Client: The target is 6,7-dimethyl-8-ribityllumazine synthase from Candidatus Uhrbacteria: MSIRVHLVAGYIHKDICETMIDAARSIEDQLDCRIDRVVWIPGSLEAPLAVKELIERDRPDAMVIFGIQEQGATKHGEVIAHQATSKLLDLQLQYRMPMAIAIIGPGATLEHAKEKAARTAQKALRAAVHMVKLTHDFGTEPLV

The starting nanobody, numbered sequentially along its chain, is: EVQLVESGGGLVQAGGSLRLSCVASGITISNHRMAWYRQPPGNERDWVATINKDTIMYADSVKGRFTVSRDNAKNTLYLQMNSLEPEDTATYYCWDSGSRIWGQGTLVTVSS

Consultant: All structures and shifts in binding here are computed predictions, unconfirmed by experiment.

Client: What does T50D/Y58D do in the binder's CDR2?

Consultant: Predicted affinity decreases. Originally, T50 grazes the target's T19 and Y58 its E115. The variant has no reliable pose, but added negative charge may suit this acidic area poorly.

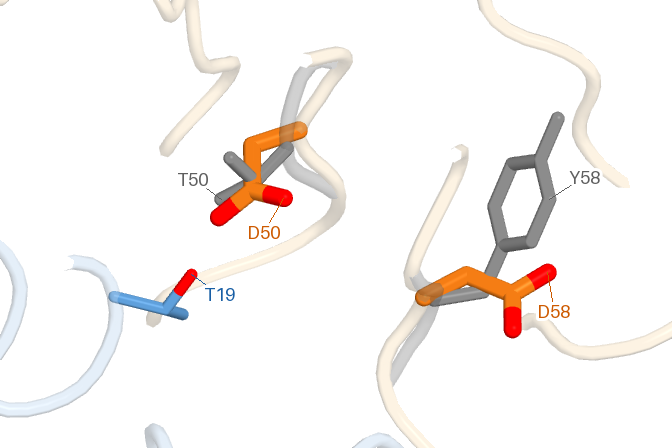
T50D/Y58D near target T19, overlaid on the earlier pose, with old side chains gray, new ones orange and target residues blue. The close-ups each come from a single predicted structure, whose polar contacts are dashed; only those that persist from model to model count as bonds in the text.

Client: And R33D/T50S/R100M, spanning all three CDRs?

Consultant: It is inferior by the score, with no dependable placement. R33 in CDR1 forms salt bridges with the target's E18 and D22, which aspartate would probably repel. Removing CDR3's R100 from beside the target's positive R25 and R34 brings no net rescue.

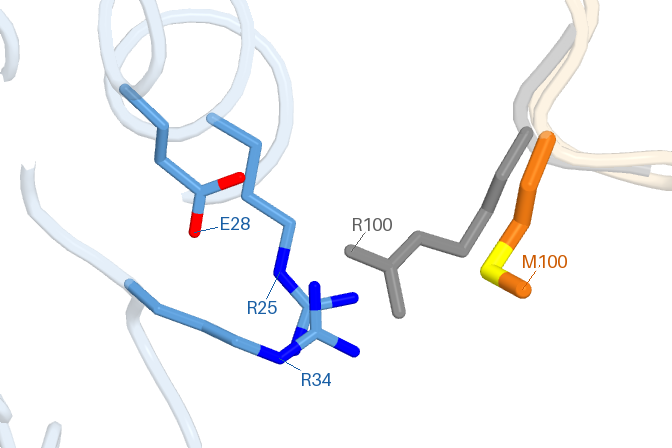
R100M on the earlier pose, with target R25, E28 and R34.

Client: What about T50K/Y58N?

Consultant: This variant is less likely to bind, by the model, and its position is uncertain. Both original residues make only faint contact, leaving the loss unexplained.

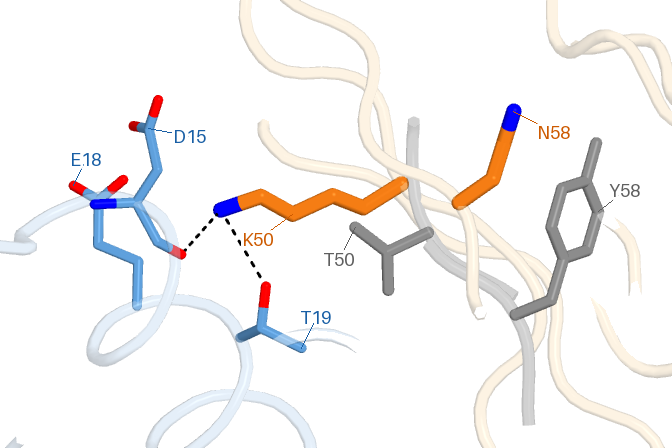
T50K/Y58N with target D15, E18 and T19.

Client: How does R33N/Y58M/S97M fare?

Consultant: Predicted affinity falls, and no convincing complex emerges. Asparagine cannot keep R33's salt bridges, and methionine adds bulk where CDR3's S97 skims the target's D22. Either could contribute, as could Y58M.

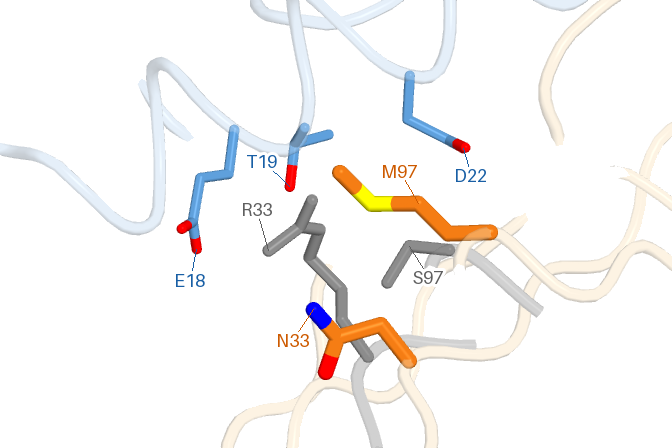
R33N/S97M with target E18, T19 and D22.

Client: What happens with T55Y/M57A in CDR2?

Consultant: It is about level by the score, so the start remains the current lead. M57 rests against the target's T19 and K114, whereas alanine only brushes K114. Tyrosine reaches both from position 55, where threonine made little contact, perhaps compensating. The binder's Y37 and W47 also lose their packing against target A23 and T19, respectively.

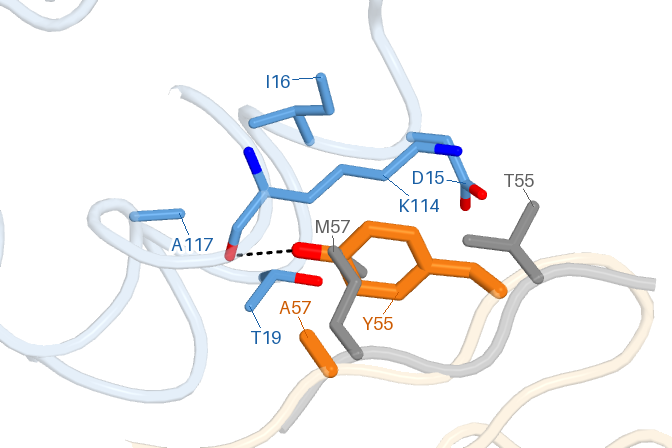
T55Y/M57A with target D15, I16, T19, K114 and A117.

Client: And R33K/R100E?

Consultant: The model rates it less likely to bind and gives no trustworthy pose. Lysine keeps the charge facing the target's E18 and D22, and glutamate should complement its R25 and R34, so charge matching alone seems insufficient.

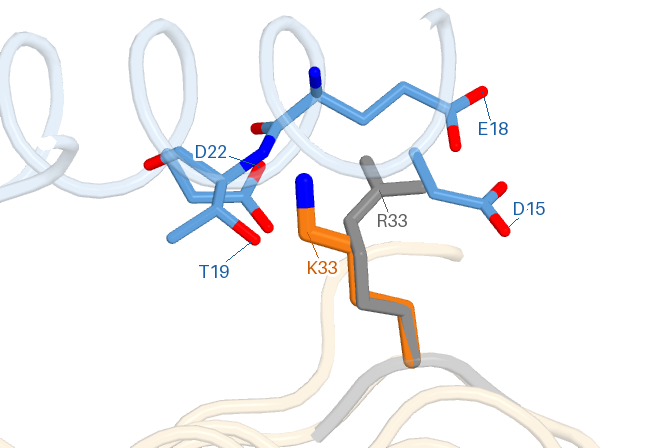
R33K on the earlier pose, with target D15, E18, T19 and D22.

Client: What about R33N/N52R?

Consultant: Predicted affinity decreases, with the placement unresolved. CDR2's N52 lies at the edge of the target's D15 and E18, but arginine there apparently cannot make up for the one removed from position 33.

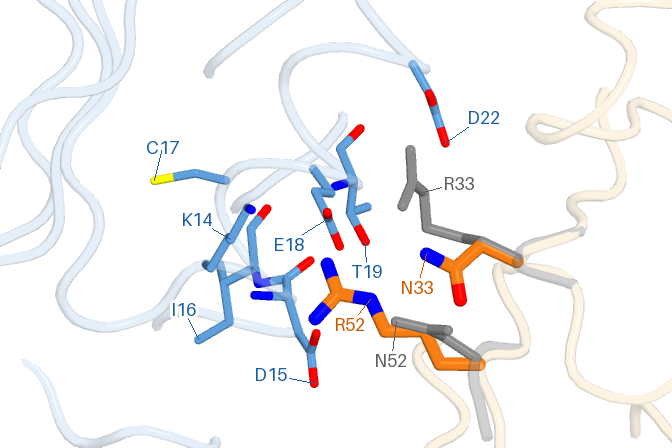
R33N/N52R on the earlier pose, with target K14 through T19 and D22.

Client: What does A35H do in CDR1?

Consultant: It is superior by the score and becomes the current lead. Alanine has no stable target contact, while histidine lies against the target's D22 and hydrogen-bonds to it, plausibly filling unused space with a polar partner. The binder's S97 also gains a hydrogen bond to D22, its D46 a salt bridge to R119, and its W95 contact with S26, although its Y37 stops packing against A23.

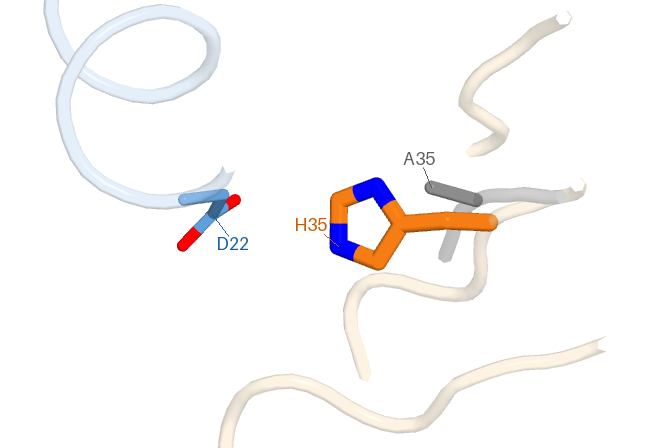
A35H with target D22.

Client: Keeping H35, how about R33K/N52H/A59K?

Consultant: Predicted affinity drops sharply, with no credible pose. CDR2's N52 and A59 only graze the target's E18 and E115, respectively. Lysine may fail to reproduce R33's bridging of two carboxylates, but the edits cannot be separated.

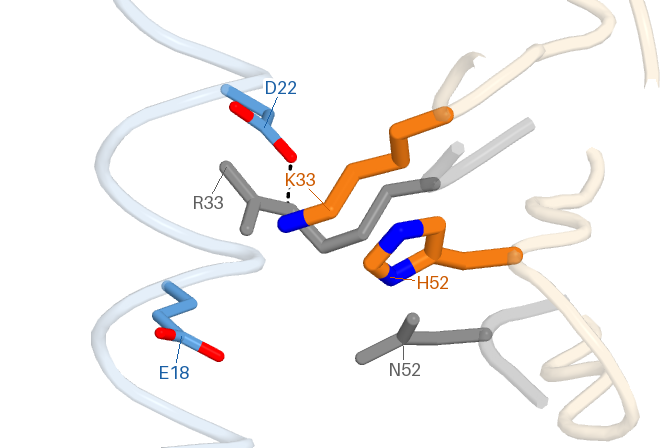
R33K/N52H with target E18 and D22.

Client: And R33E alone?

Consultant: It is far less likely to bind, by the model. No firm pose results, but swapping attraction to the target's E18 and D22 for repulsion is a reasonable explanation.

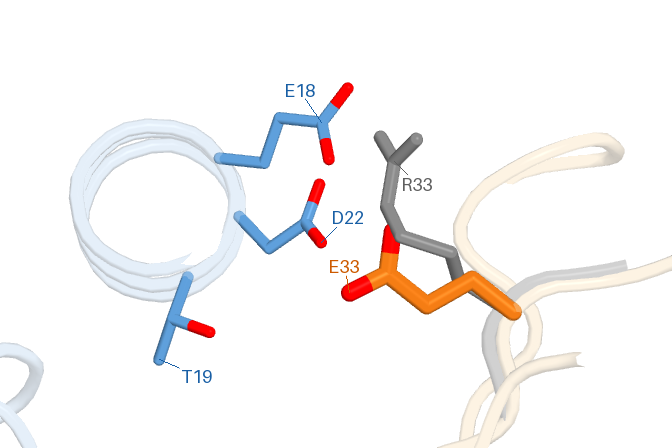
R33E on the earlier pose, with target E18, T19 and D22.

Client: What about R33F/S97G?

Consultant: Predicted affinity increases greatly, making this the current lead. Phenylalanine trades R33's salt bridges for packing against the target's D15 and E18, whose side-chain carbons can support a ring. Glycine gives up S97's hydrogen bond to D22, possibly letting the loop settle. The binder's H35, T55 and R100 gain packing against target T19, D15 and R34, respectively, while the D46 bridge to R119 disappears. Position 33 evidently need not be positive, though neither edit can take sole credit.

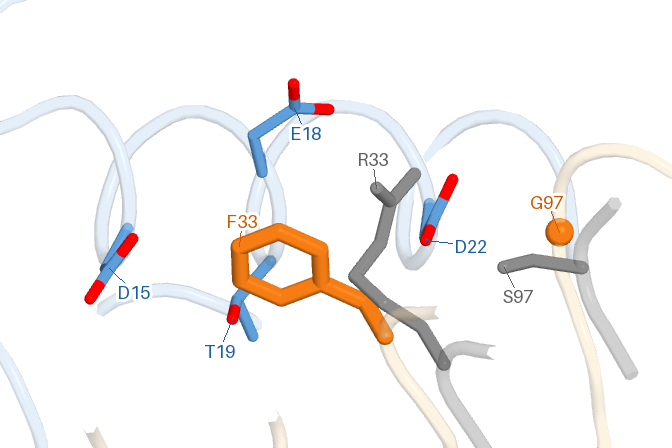
R33F/S97G with target D15, E18, T19 and D22.

Client: From there, how does T55V/G98Q/R100K do?

Consultant: It is inferior by the score. Valine still contacts the target's D15 but lacks threonine's hydrogen-bonding hydroxyl. Lysine retains R100's salt bridge to target E28 and packing against R25, yet loses contact with R34 and a hydrogen bond to the I35 backbone. Position 98 stays peripheral, and the binder's T50 gains packing against T19. The lost hydrogen bonds may explain the decline.

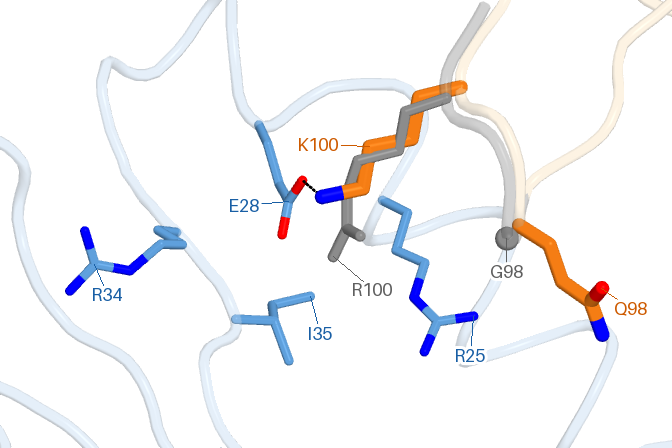
R100K/G98Q with target R25, E28, R34 and I35.

Client: And N31D/G98K/S99N?

Consultant: This variant is more likely to bind, by the model, and becomes the current lead. The contacts do not explain why: positions 31 in CDR1 and 99 in CDR3 have no lasting target partner before or after, and K98, like glycine, only skims the target's D22 and R25.

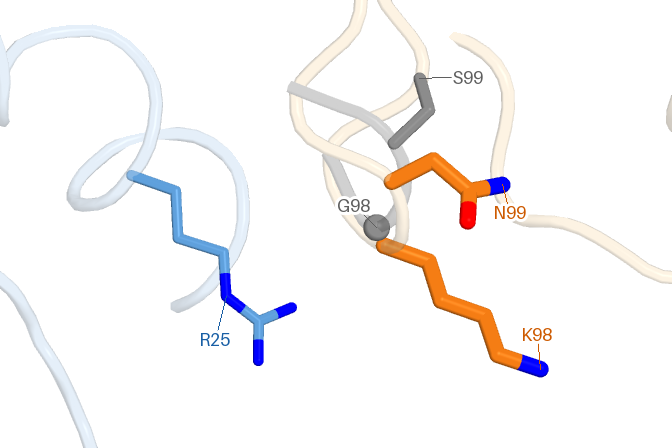
G98K/S99N with target R25.

Client: What does G97Y/K98N/R100N do to that design?

Consultant: Predicted affinity decreases steeply, leaving no reliable pose. Tyrosine may crowd the target's D22 and R25, while asparagine at 100 cannot form arginine's salt bridge to E28.

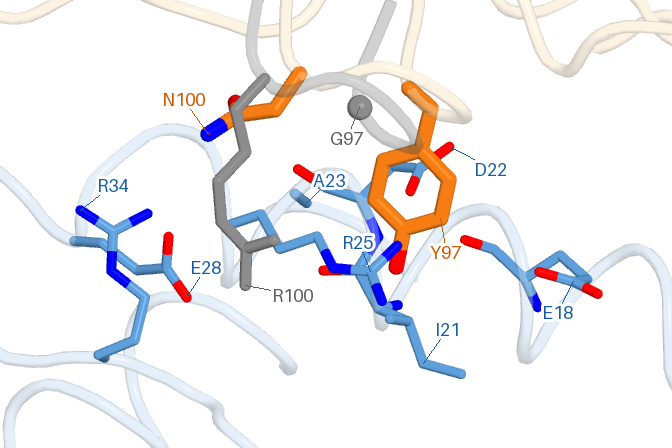
R100N/G97Y on the earlier pose, with target E18, I21, D22, A23, R25, E28 and R34.

Client: How about D54E/Y58E/G97I?

Consultant: It is far inferior by the score, and its placement is uncertain. Position 54 stays negative near the target's D15, position 58 adds an acid near its E115, and isoleucine enlarges position 97. Repulsion and crowding are both plausible.

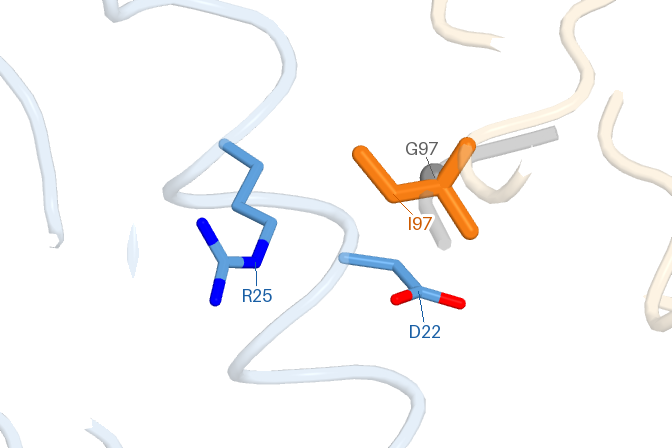
G97I with target D22 and R25.

Client: Which design is best overall?

Consultant: The one carrying N31D/R33F/A35H/S97G/G98K/S99N, with a confidently modelled interface and predicted affinity far above the start: EVQLVESGGGLVQAGGSLRLSCVASGITISDHFMHWYRQPPGNERDWVATINKDTIMYADSVKGRFTVSRDNAKNTLYLQMNSLEPEDTATYYCWDGKNRIWGQGTLVTVSS

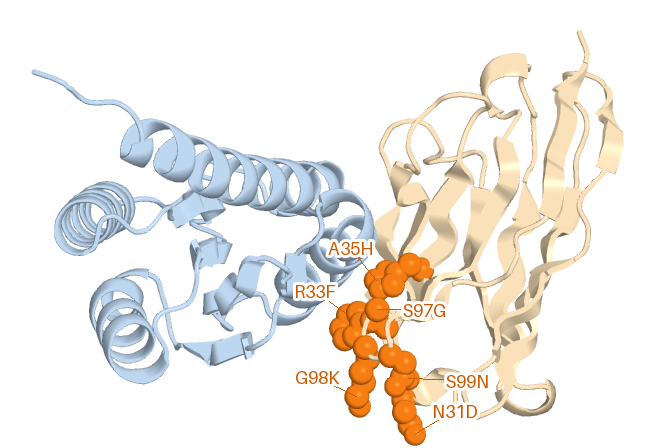
The final complex, target pale blue and binder pale orange, with side chains that differ from the start as orange spheres.

Client: What does this target want from a binder?

Consultant: The predictions favor close packing and hydrogen bonds along the target helix bearing D15, E18, T19 and D22. On the binder, that means histidine at 35 to bond with D22, aromatic F33 against D15 and E18 together with tiny G97, and polar N52 and T55 bonding to D15. Arginine suits position 100, reaching target E28 and the I35 backbone despite nearby positive charges.

The binder's W47 and M57 cover target T19, and its Y37, W95 and W102 surround S26. Its E44 pairs with R126, and its K63 with E111 and E115. Apart from M57, these supporting residues are never varied.

The predictions argue against an acid at 33 and, less conclusively because the edits come in groups, against bulk at 97 or replacing T50, Y58 or R100.